An asparagine in a loop, flanked by a leucine and a tryptophan, is the landmark of this site on a DUF5071 domain-containing protein from Blautia. Aromatic and acidic side chains surround it, and a 64-residue minibinder meets them with an N-terminal loop and two helices. Every structure and outcome described here is a model's prediction, and none comes from an experiment.

Target sequence: MEDIDMAIDIDTLYEMLDEGQPTEVQEEALREARKIKSLSVFMQPIEYGWSWENCAKVICEKTDEELNSYKYEMLEWLQDLNWPGAFLIMERLEKMDPQLLLNAAIYAVKQALLLKDNEWLGWMSYLIKNKKFYDALSEEKKYQKILKRYYEEYWGELEY

Starting binder: MELPRRPLIILIARLLRYIERYQRRLEESDDEGIRAYARRWLDYYIARAERNMAALEAWDREHQ

Predicted complex (target, then binder):
Amino acid sequence: MEDIDMAIDIDTLYEMLDEGQPTEVQEEALREARKIKSLSVFMQPIEYGWSWENCAKVICEKTDEELNSYKYEMLEWLQDLNWPGAFLIMERLEKMDPQLLLNAAIYAVKQALLLKDNEWLGWMSYLIKNKKFYDALSEEKKYQKILKRYYEEYWGELEY
Amino acid sequence: MELPRRPLIILIARLLRYIERYQRRLEESDDEGIRAYARRWLDYYIARAERNMAALEAWDREHQ
Repeated sequence: MEDIDMAIDIDTLYEMLDEGQPTEVQEEALREARKIKSLSVFMQPIEYGWSWENCAKVICEKTDEELNSYKYEMLEWLQDLNWPGAFLIMERLEKMDPQLLLNAAIYAVKQALLLKDNEWLGWMSYLIKNKKFYDALSEEKKYQKILKRYYEEYWGELEY
Repeated sequence: MELPRRPLIILIARLLRYIERYQRRLEESDDEGIRAYARRWLDYYIARAERNMAALEAWDREHQ
């Protein structure tokens, strides 16, 4: 019965997920996309950047447990907040269990520092809007201070 | 989500760079696939730039 979704190849699905498609085509594509178990296909599919907004919508519906293996790819999506889907992914990460996200976020901050990617640091700093995430960083004071500085520069005064 | 002024400026600056890049690819390429790809991204980035510029103008009106 649900094997009908096996008739649409992945490239056709990405073309239907294009945010420029008619609303009814996008809604059909979202229904088919929700049936796919492997979430890696939704992590910024190369050559289908205009599908990323709808891919992000599918990702945002998943639980923290389902997303656990994809945290770093989601953090990489924040490298440019102009990218389709990036706002949705940022908001989803801000609501994720901080203990699940902590190590991936610290790793991403280390990569951004190595690459001197100040904008990526600025966008990732949004995550400390979640007080529990900020407090979890207290074990890593260096990165806590860095993200607080970028947050205040990009987002304004940090208030809880 | 309404963005503060500084994020809007940063996003607009990068969008203008993307727009310039894809306009140049359209001007320099005869390949149908490259041109179609570049046009699609160009349209996308122009639309986002217009939206972010409007947001920046609204921010400035509110804070003058």

Each mutant is made from, and compared with, the baseline, meaning the best design so far.

## Position 30

The binder's Asp30 lies in a loop, with no lasting target contact. What does serine in place of Asp30 do?

The edit is predicted to be neutral, and the baseline stays. Serine also sits clear of the target, which probably explains why losing the charge matters little.

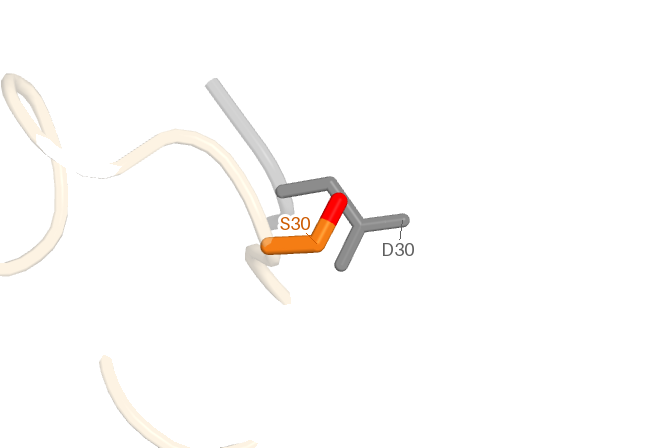
Serine in place of Asp30, old side chain gray and new orange, with no target residue (blue in other close-ups) near enough to draw. The close-ups each come from a single predicted structure, whose polar contacts are dashed; the text follows the consensus of the predictions, so the two can differ.

## Positions 10 and 44

Ile10, in the binder's first helix, rests against the target's Glu119, Trp123 and Tyr154. Tyr44, in the second, touches target Pro84 and hydrogen-bonds to the backbone of the landmark Asn82. What follows from leucine in place of Ile10 and alanine in place of Tyr44?

Predicted binding is weaker, and the binder cannot be placed reliably. Losing the tyrosine's contacts is a plausible cause, but either edit could be responsible.

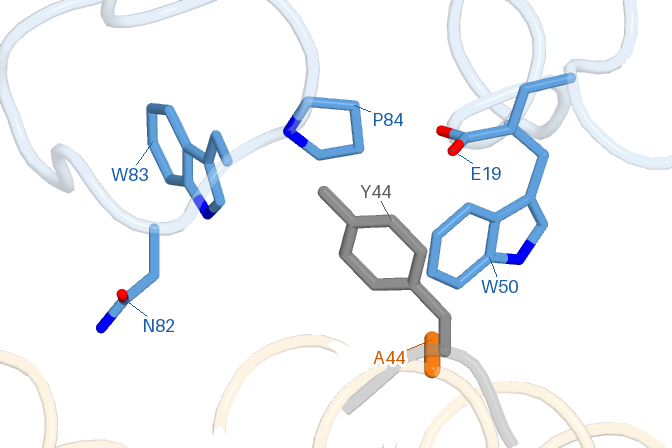
Alanine in place of Tyr44, with target residues including Trp50, Asn82 and Pro84.

## Position 4

Pro4, in the binder's opening loop, leans on the target's Trp155. How does glutamine in place of Pro4 fare?

It is predicted to be deleterious. No dependable bound structure emerges, though a flexible, polar residue may give up a loop shape that proline's ring holds.

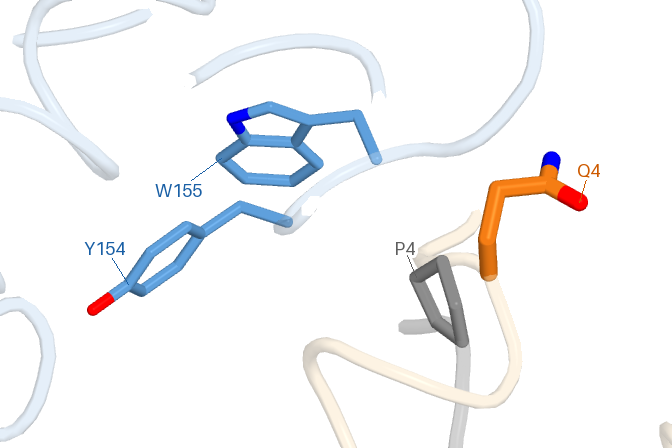
Glutamine in place of Pro4, beside target Tyr154 and Trp155.

## Positions 4 and 48

Binder Pro4 touches target Trp155, while Arg48, in the second helix, lies against target Asn82. What about alanine in place of Pro4 with lysine in place of Arg48?

The pair weakens predicted binding and leaves the binder's placement uncertain. Alanine may loosen the loop, and lysine lacks arginine's flat guanidinium group, but their effects cannot be separated.

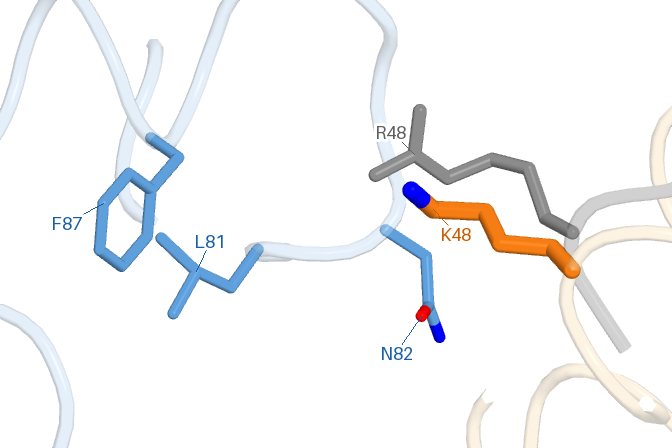
Lysine in place of Arg48, with target Leu81, Asn82 and Phe87.

## Position 44

Binder Tyr44 reaches the target's Pro84 and Asn82 backbone. What happens with arginine in place of Tyr44?

This mutant has weaker predicted binding, and its contacts are too uncertain to read. Arginine can donate hydrogen bonds, so that ability alone seems not to replace tyrosine's ring and geometry.

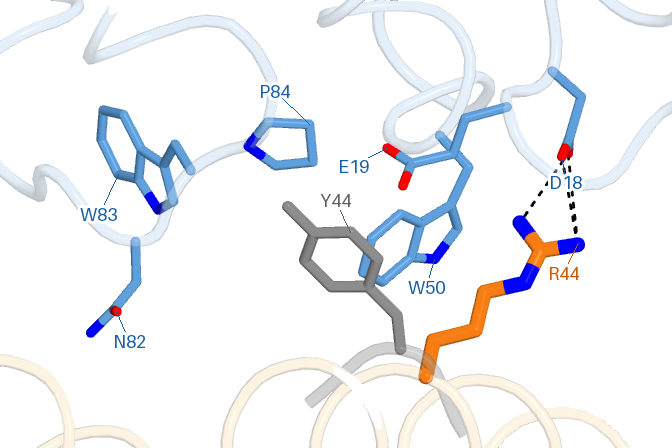
Arginine in place of Tyr44, with target residues including Glu19, Trp50, Asn82 and Pro84.

## Position 18

Tyr18, in the binder's first helix, lies against the target's Asp80 and hydrogen-bonds to it. What is the effect of aspartate in place of Tyr18?

The edit is predicted to be beneficial, and this mutant becomes the baseline. The new aspartate sits near Asp80, a pairing of like charges that cannot itself explain the gain. Elsewhere, binder Arg17 gains a salt bridge to target Glu119, binder Arg6 hydrogen-bonds to the backbone of target Glu153, and binder Met1 leaves target Met90. The added polar contacts may outweigh the repulsion.

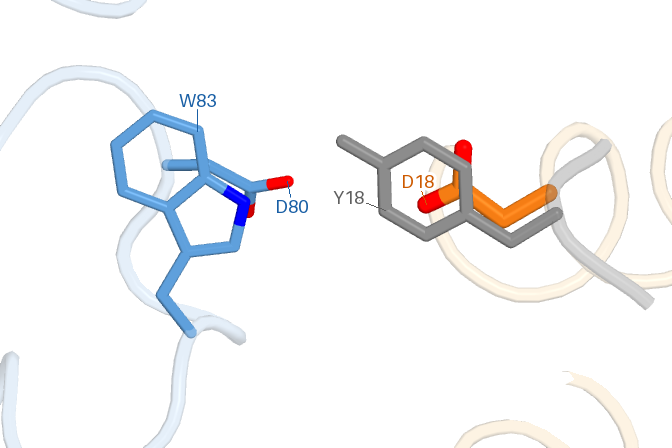
Aspartate in place of Tyr18, with target Asp80 and Trp83.

## Position 10

Binder Ile10 nestles among the target's Glu119, Trp123 and Tyr154. How does asparagine in place of Ile10 compare?

Predicted binding is weaker, with no trustworthy arrangement of the complex. A polar amide is costly to pull out of water and probably suits these aromatic rings poorly.

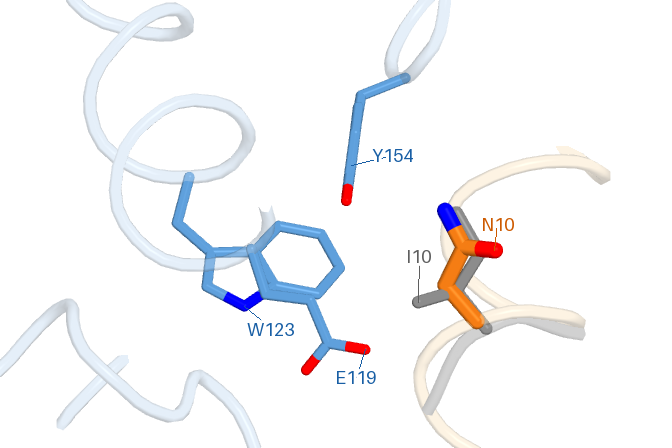
Asparagine in place of Ile10, with target Glu119, Trp123 and Tyr154.

## Position 44 again

Binder Tyr44 still contacts target Pro84 and the Asn82 backbone. What does asparagine in place of Tyr44 bring?

It is predicted to be strongly deleterious, and the binder finds no convincing position. Asparagine is probably too short to make the same hydrogen bond, and it has no ring to lay against the proline.

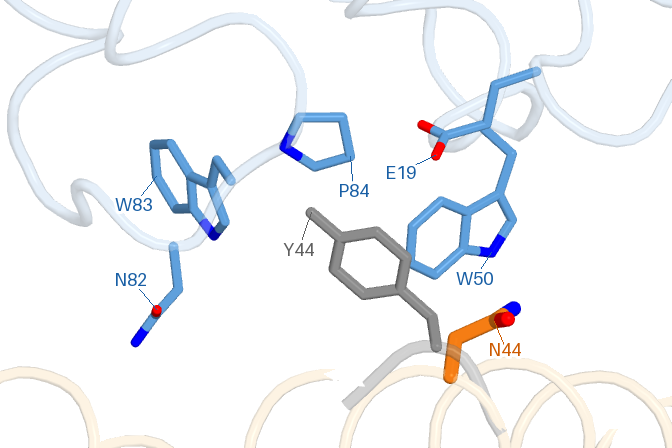
Asparagine in place of Tyr44, with target residues including Trp50, Asn82 and Pro84.

## Position 15

Leu15, in the binder's first helix, presses on the target's Asn82. What results from serine in place of Leu15?

Predicted binding is much stronger, so serine joins the baseline. It only grazes Asn82, while binder Met1 regains target Met90 and binder Arg6 loses its hydrogen bond to the target's Glu153 backbone. Leucine may have crowded the target loop, which a small residue would relieve.

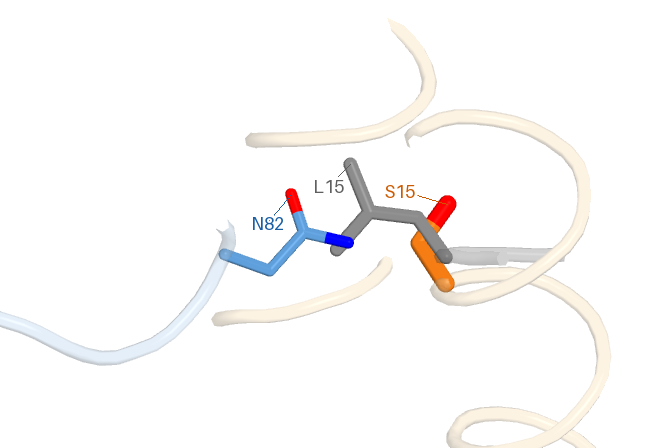
Serine in place of Leu15, next to target Asn82.

## Position 4 again

Binder Pro4 continues to rest on target Trp155. How does isoleucine in place of Pro4 turn out?

Predicted binding is much weaker. Isoleucine still touches Trp155, but binder Met1 loses target Met90 and binder Arg48 loses target Asn82, although binder Arg14 adds packing against target Glu119. As with glutamine, the likely loss is proline's restraint on the backbone, which a nonpolar side chain alone does not supply.

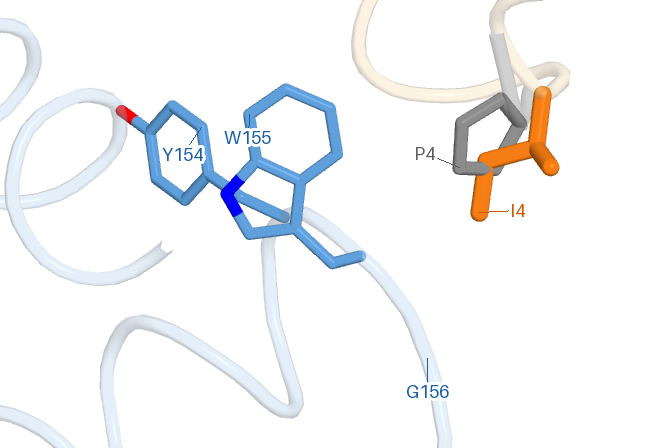
Isoleucine in place of Pro4, with target Tyr154, Trp155 and Gly156.

## Position 6

Arg6, early in the binder's first helix, lies along the target's Glu153 and forms a salt bridge with it. What does phenylalanine in place of Arg6 do?

The swap is predicted to be neutral and is not kept. The ring meets target Glu153 and Tyr154, so new packing may offset the missing salt bridge.

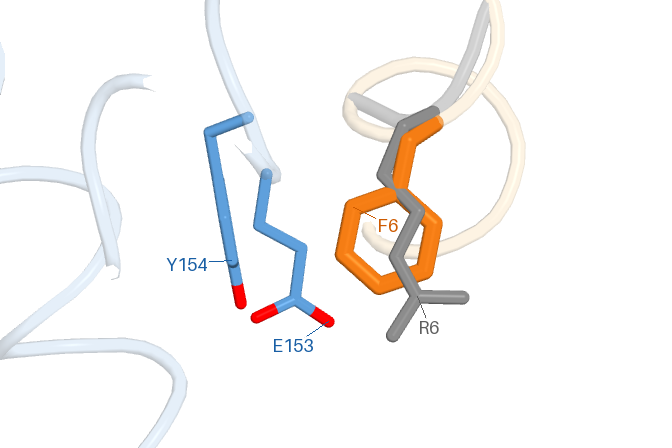
Phenylalanine in place of Arg6, with target Glu153 and Tyr154.

## Position 10 again

Binder Ile10 touches target Glu119, Trp123 and Tyr154. What about tryptophan in place of Ile10?

Predicted binding is about the same, and isoleucine stays. Tryptophan keeps Trp123 and Tyr154 but trades Glu119 for target Glu153, hydrogen-bonding to its backbone. Binder Arg6 swaps its Glu153 salt bridge for a backbone hydrogen bond and reaches target Trp155, while binder Met1 and Pro4 lose target Met90 and Trp155, respectively. Gains and losses appear to cancel.

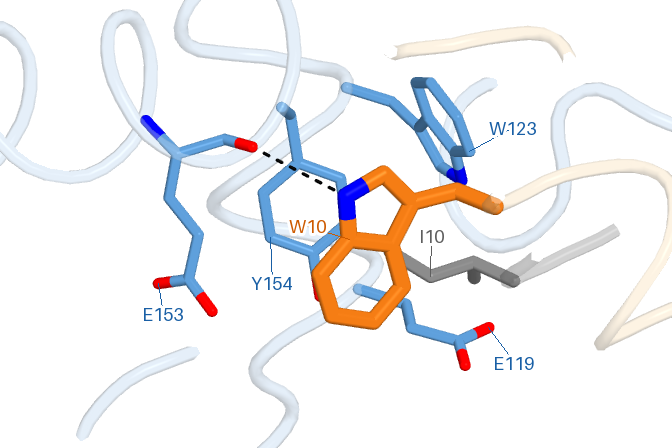
Tryptophan in place of Ile10, with target Glu119, Trp123, Glu153 and Tyr154.

## Positions 11 and 44

Leu11, in the binder's first helix, contacts target Leu81, Asn82 and Trp123, and its backbone hydrogen-bonds to Asn82. Binder Tyr44 meets target Asn82 and Pro84. What comes of isoleucine in place of Leu11 with histidine in place of Tyr44?

Together they are predicted to be strongly deleterious, and no reliable complex is modelled. Isoleucine branches nearer the backbone and histidine is shorter than tyrosine, so either or both could spoil the fit around Asn82.

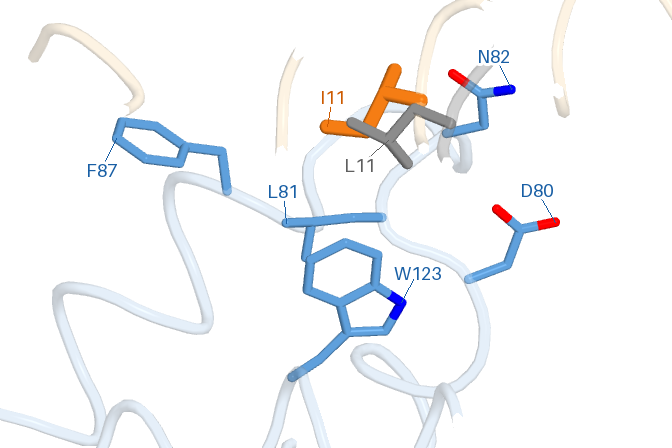
Isoleucine in place of Leu11, with target residues including Leu81, Asn82 and Trp123.

## Positions 15 and 62

Binder Ser15 brushes target Asn82, and Glu62, late in the second helix, has no persistent target contact. How do alanine in place of Ser15 and alanine in place of Glu62 fare?

The pair is predicted to be beneficial, and both edits enter the baseline. Ala15 skims Asn82 and Ala62 stays off the target, so contacts do not explain the gain. Alanine's preference for helices may help, but neither edit can be credited alone.

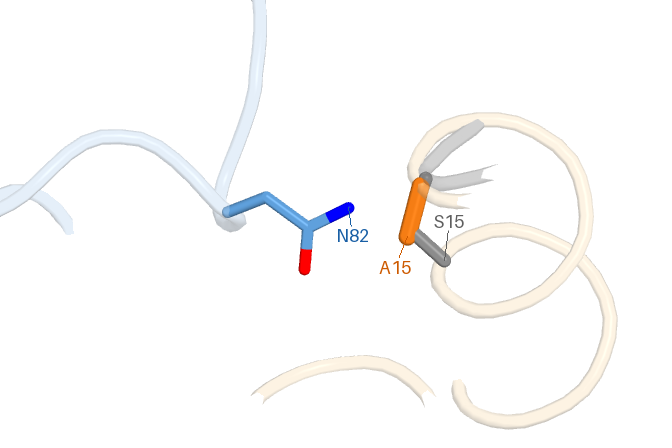
Alanine in place of Ser15, next to target Asn82.

## Position 10 revisited

In this baseline, binder Ile10 still sits against target Glu119, Trp123 and Tyr154. What happens with valine in place of Ile10?

Predicted binding is stronger, and valine is carried forward. It keeps the same partners, while binder Arg6 now reaches target Tyr154 and binder Tyr45 reaches target Asn82. A slightly smaller side chain that remains nonpolar may let the helices settle closer.

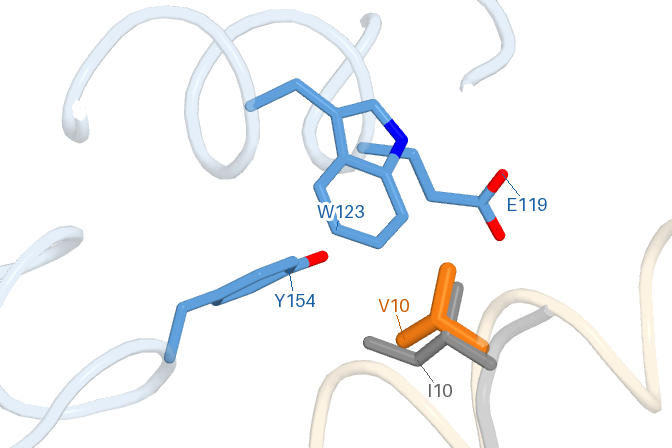
Valine in place of Ile10, with target Glu119, Trp123 and Tyr154.

## Positions 40 and 48

In the binder's second helix, Arg40 forms a salt bridge with the target's Asp18 and touches its Trp50, while Arg48 contacts and hydrogen-bonds to its Asn82. What follows from valine in place of Arg40 and alanine in place of Arg48?

The result is much weaker predicted binding. Valine keeps Trp50 without the salt bridge, alanine scarcely reaches Asn82, and binder Trp41 loses Trp50. New hydrogen bonds, from binder Tyr45 to target Asp80 and Trp83 and from binder Asn52 to Asn82, apparently fail to compensate. Which arginine matters more is unresolved.

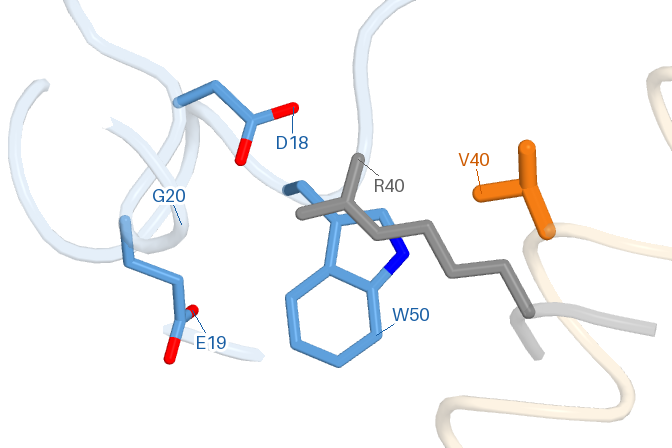
Valine in place of Arg40, with target Asp18, Glu19, Gly20 and Trp50.

## Position 11

Binder Leu11 now touches target Leu81, Asn82, Phe87 and Trp123, with its backbone hydrogen-bonded to Asn82. What is the effect of asparagine in place of Leu11?

The edit is predicted to be strongly deleterious. Asparagine retains the hydrogen bond and contact with Asn82 and Trp123, but loses Leu81 and Phe87. Binder Met1, Leu3 and Arg14 also lose packing against target Met90, Phe87 and Asp80, respectively. This hydrophobic patch probably needs a nonpolar partner.

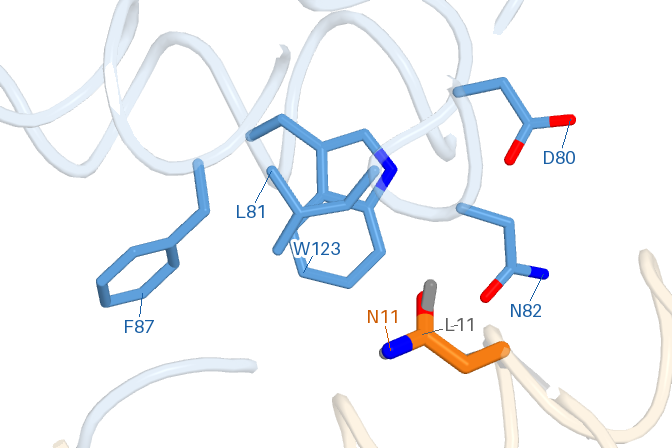
Asparagine in place of Leu11, with target residues including Leu81, Asn82, Phe87 and Trp123.

## The design and the site

The best design overall has valine in place of Ile10, alanine in place of Leu15, aspartate in place of Tyr18 and alanine in place of Glu62. Its predicted binding is much stronger than the starting binder's, and its interface is modelled with confidence.

Final binder: MELPRRPLIVLIARALRDIERYQRRLEESDDEGIRAYARRWLDYYIARAERNMAALEAWDRAHQ

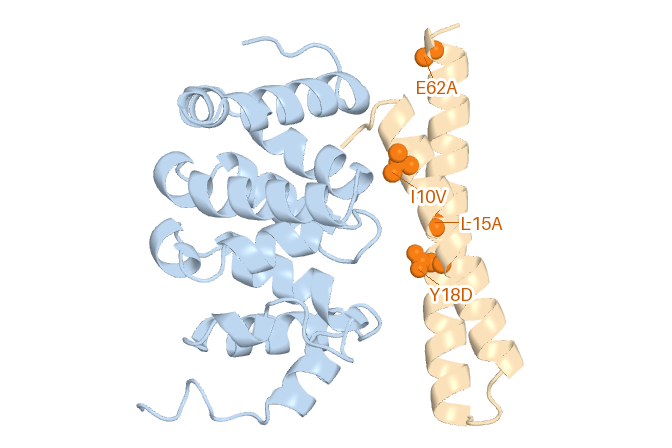
The whole final complex, target pale blue and binder pale orange, with side chains that differ from the start as orange spheres.

The predictions favor a binder that surrounds the target's Asn82 without crowding it: leucine at position 11 for the neighboring hydrophobic patch, tyrosine at 44 for the loop backbone and Pro84, and a small residue at 15. Toward the target's Trp123, Tyr154 and Trp155, they favor proline at binder position 4 and a nonpolar residue at 10, where valine does best and tryptophan is tolerated.

Binder arginines 14, 17 and 40 pair with target acids, and Arg48 holds Asn82, though none is tested alone; Arg6 can give way to phenylalanine. Aspartate is preferred to tyrosine at binder position 18, perhaps indirectly. The predictions argue against asparagine at 10 or 11, leucine's bulk at 15, replacing Pro4 or Tyr44, and removing Arg40 and Arg48 together.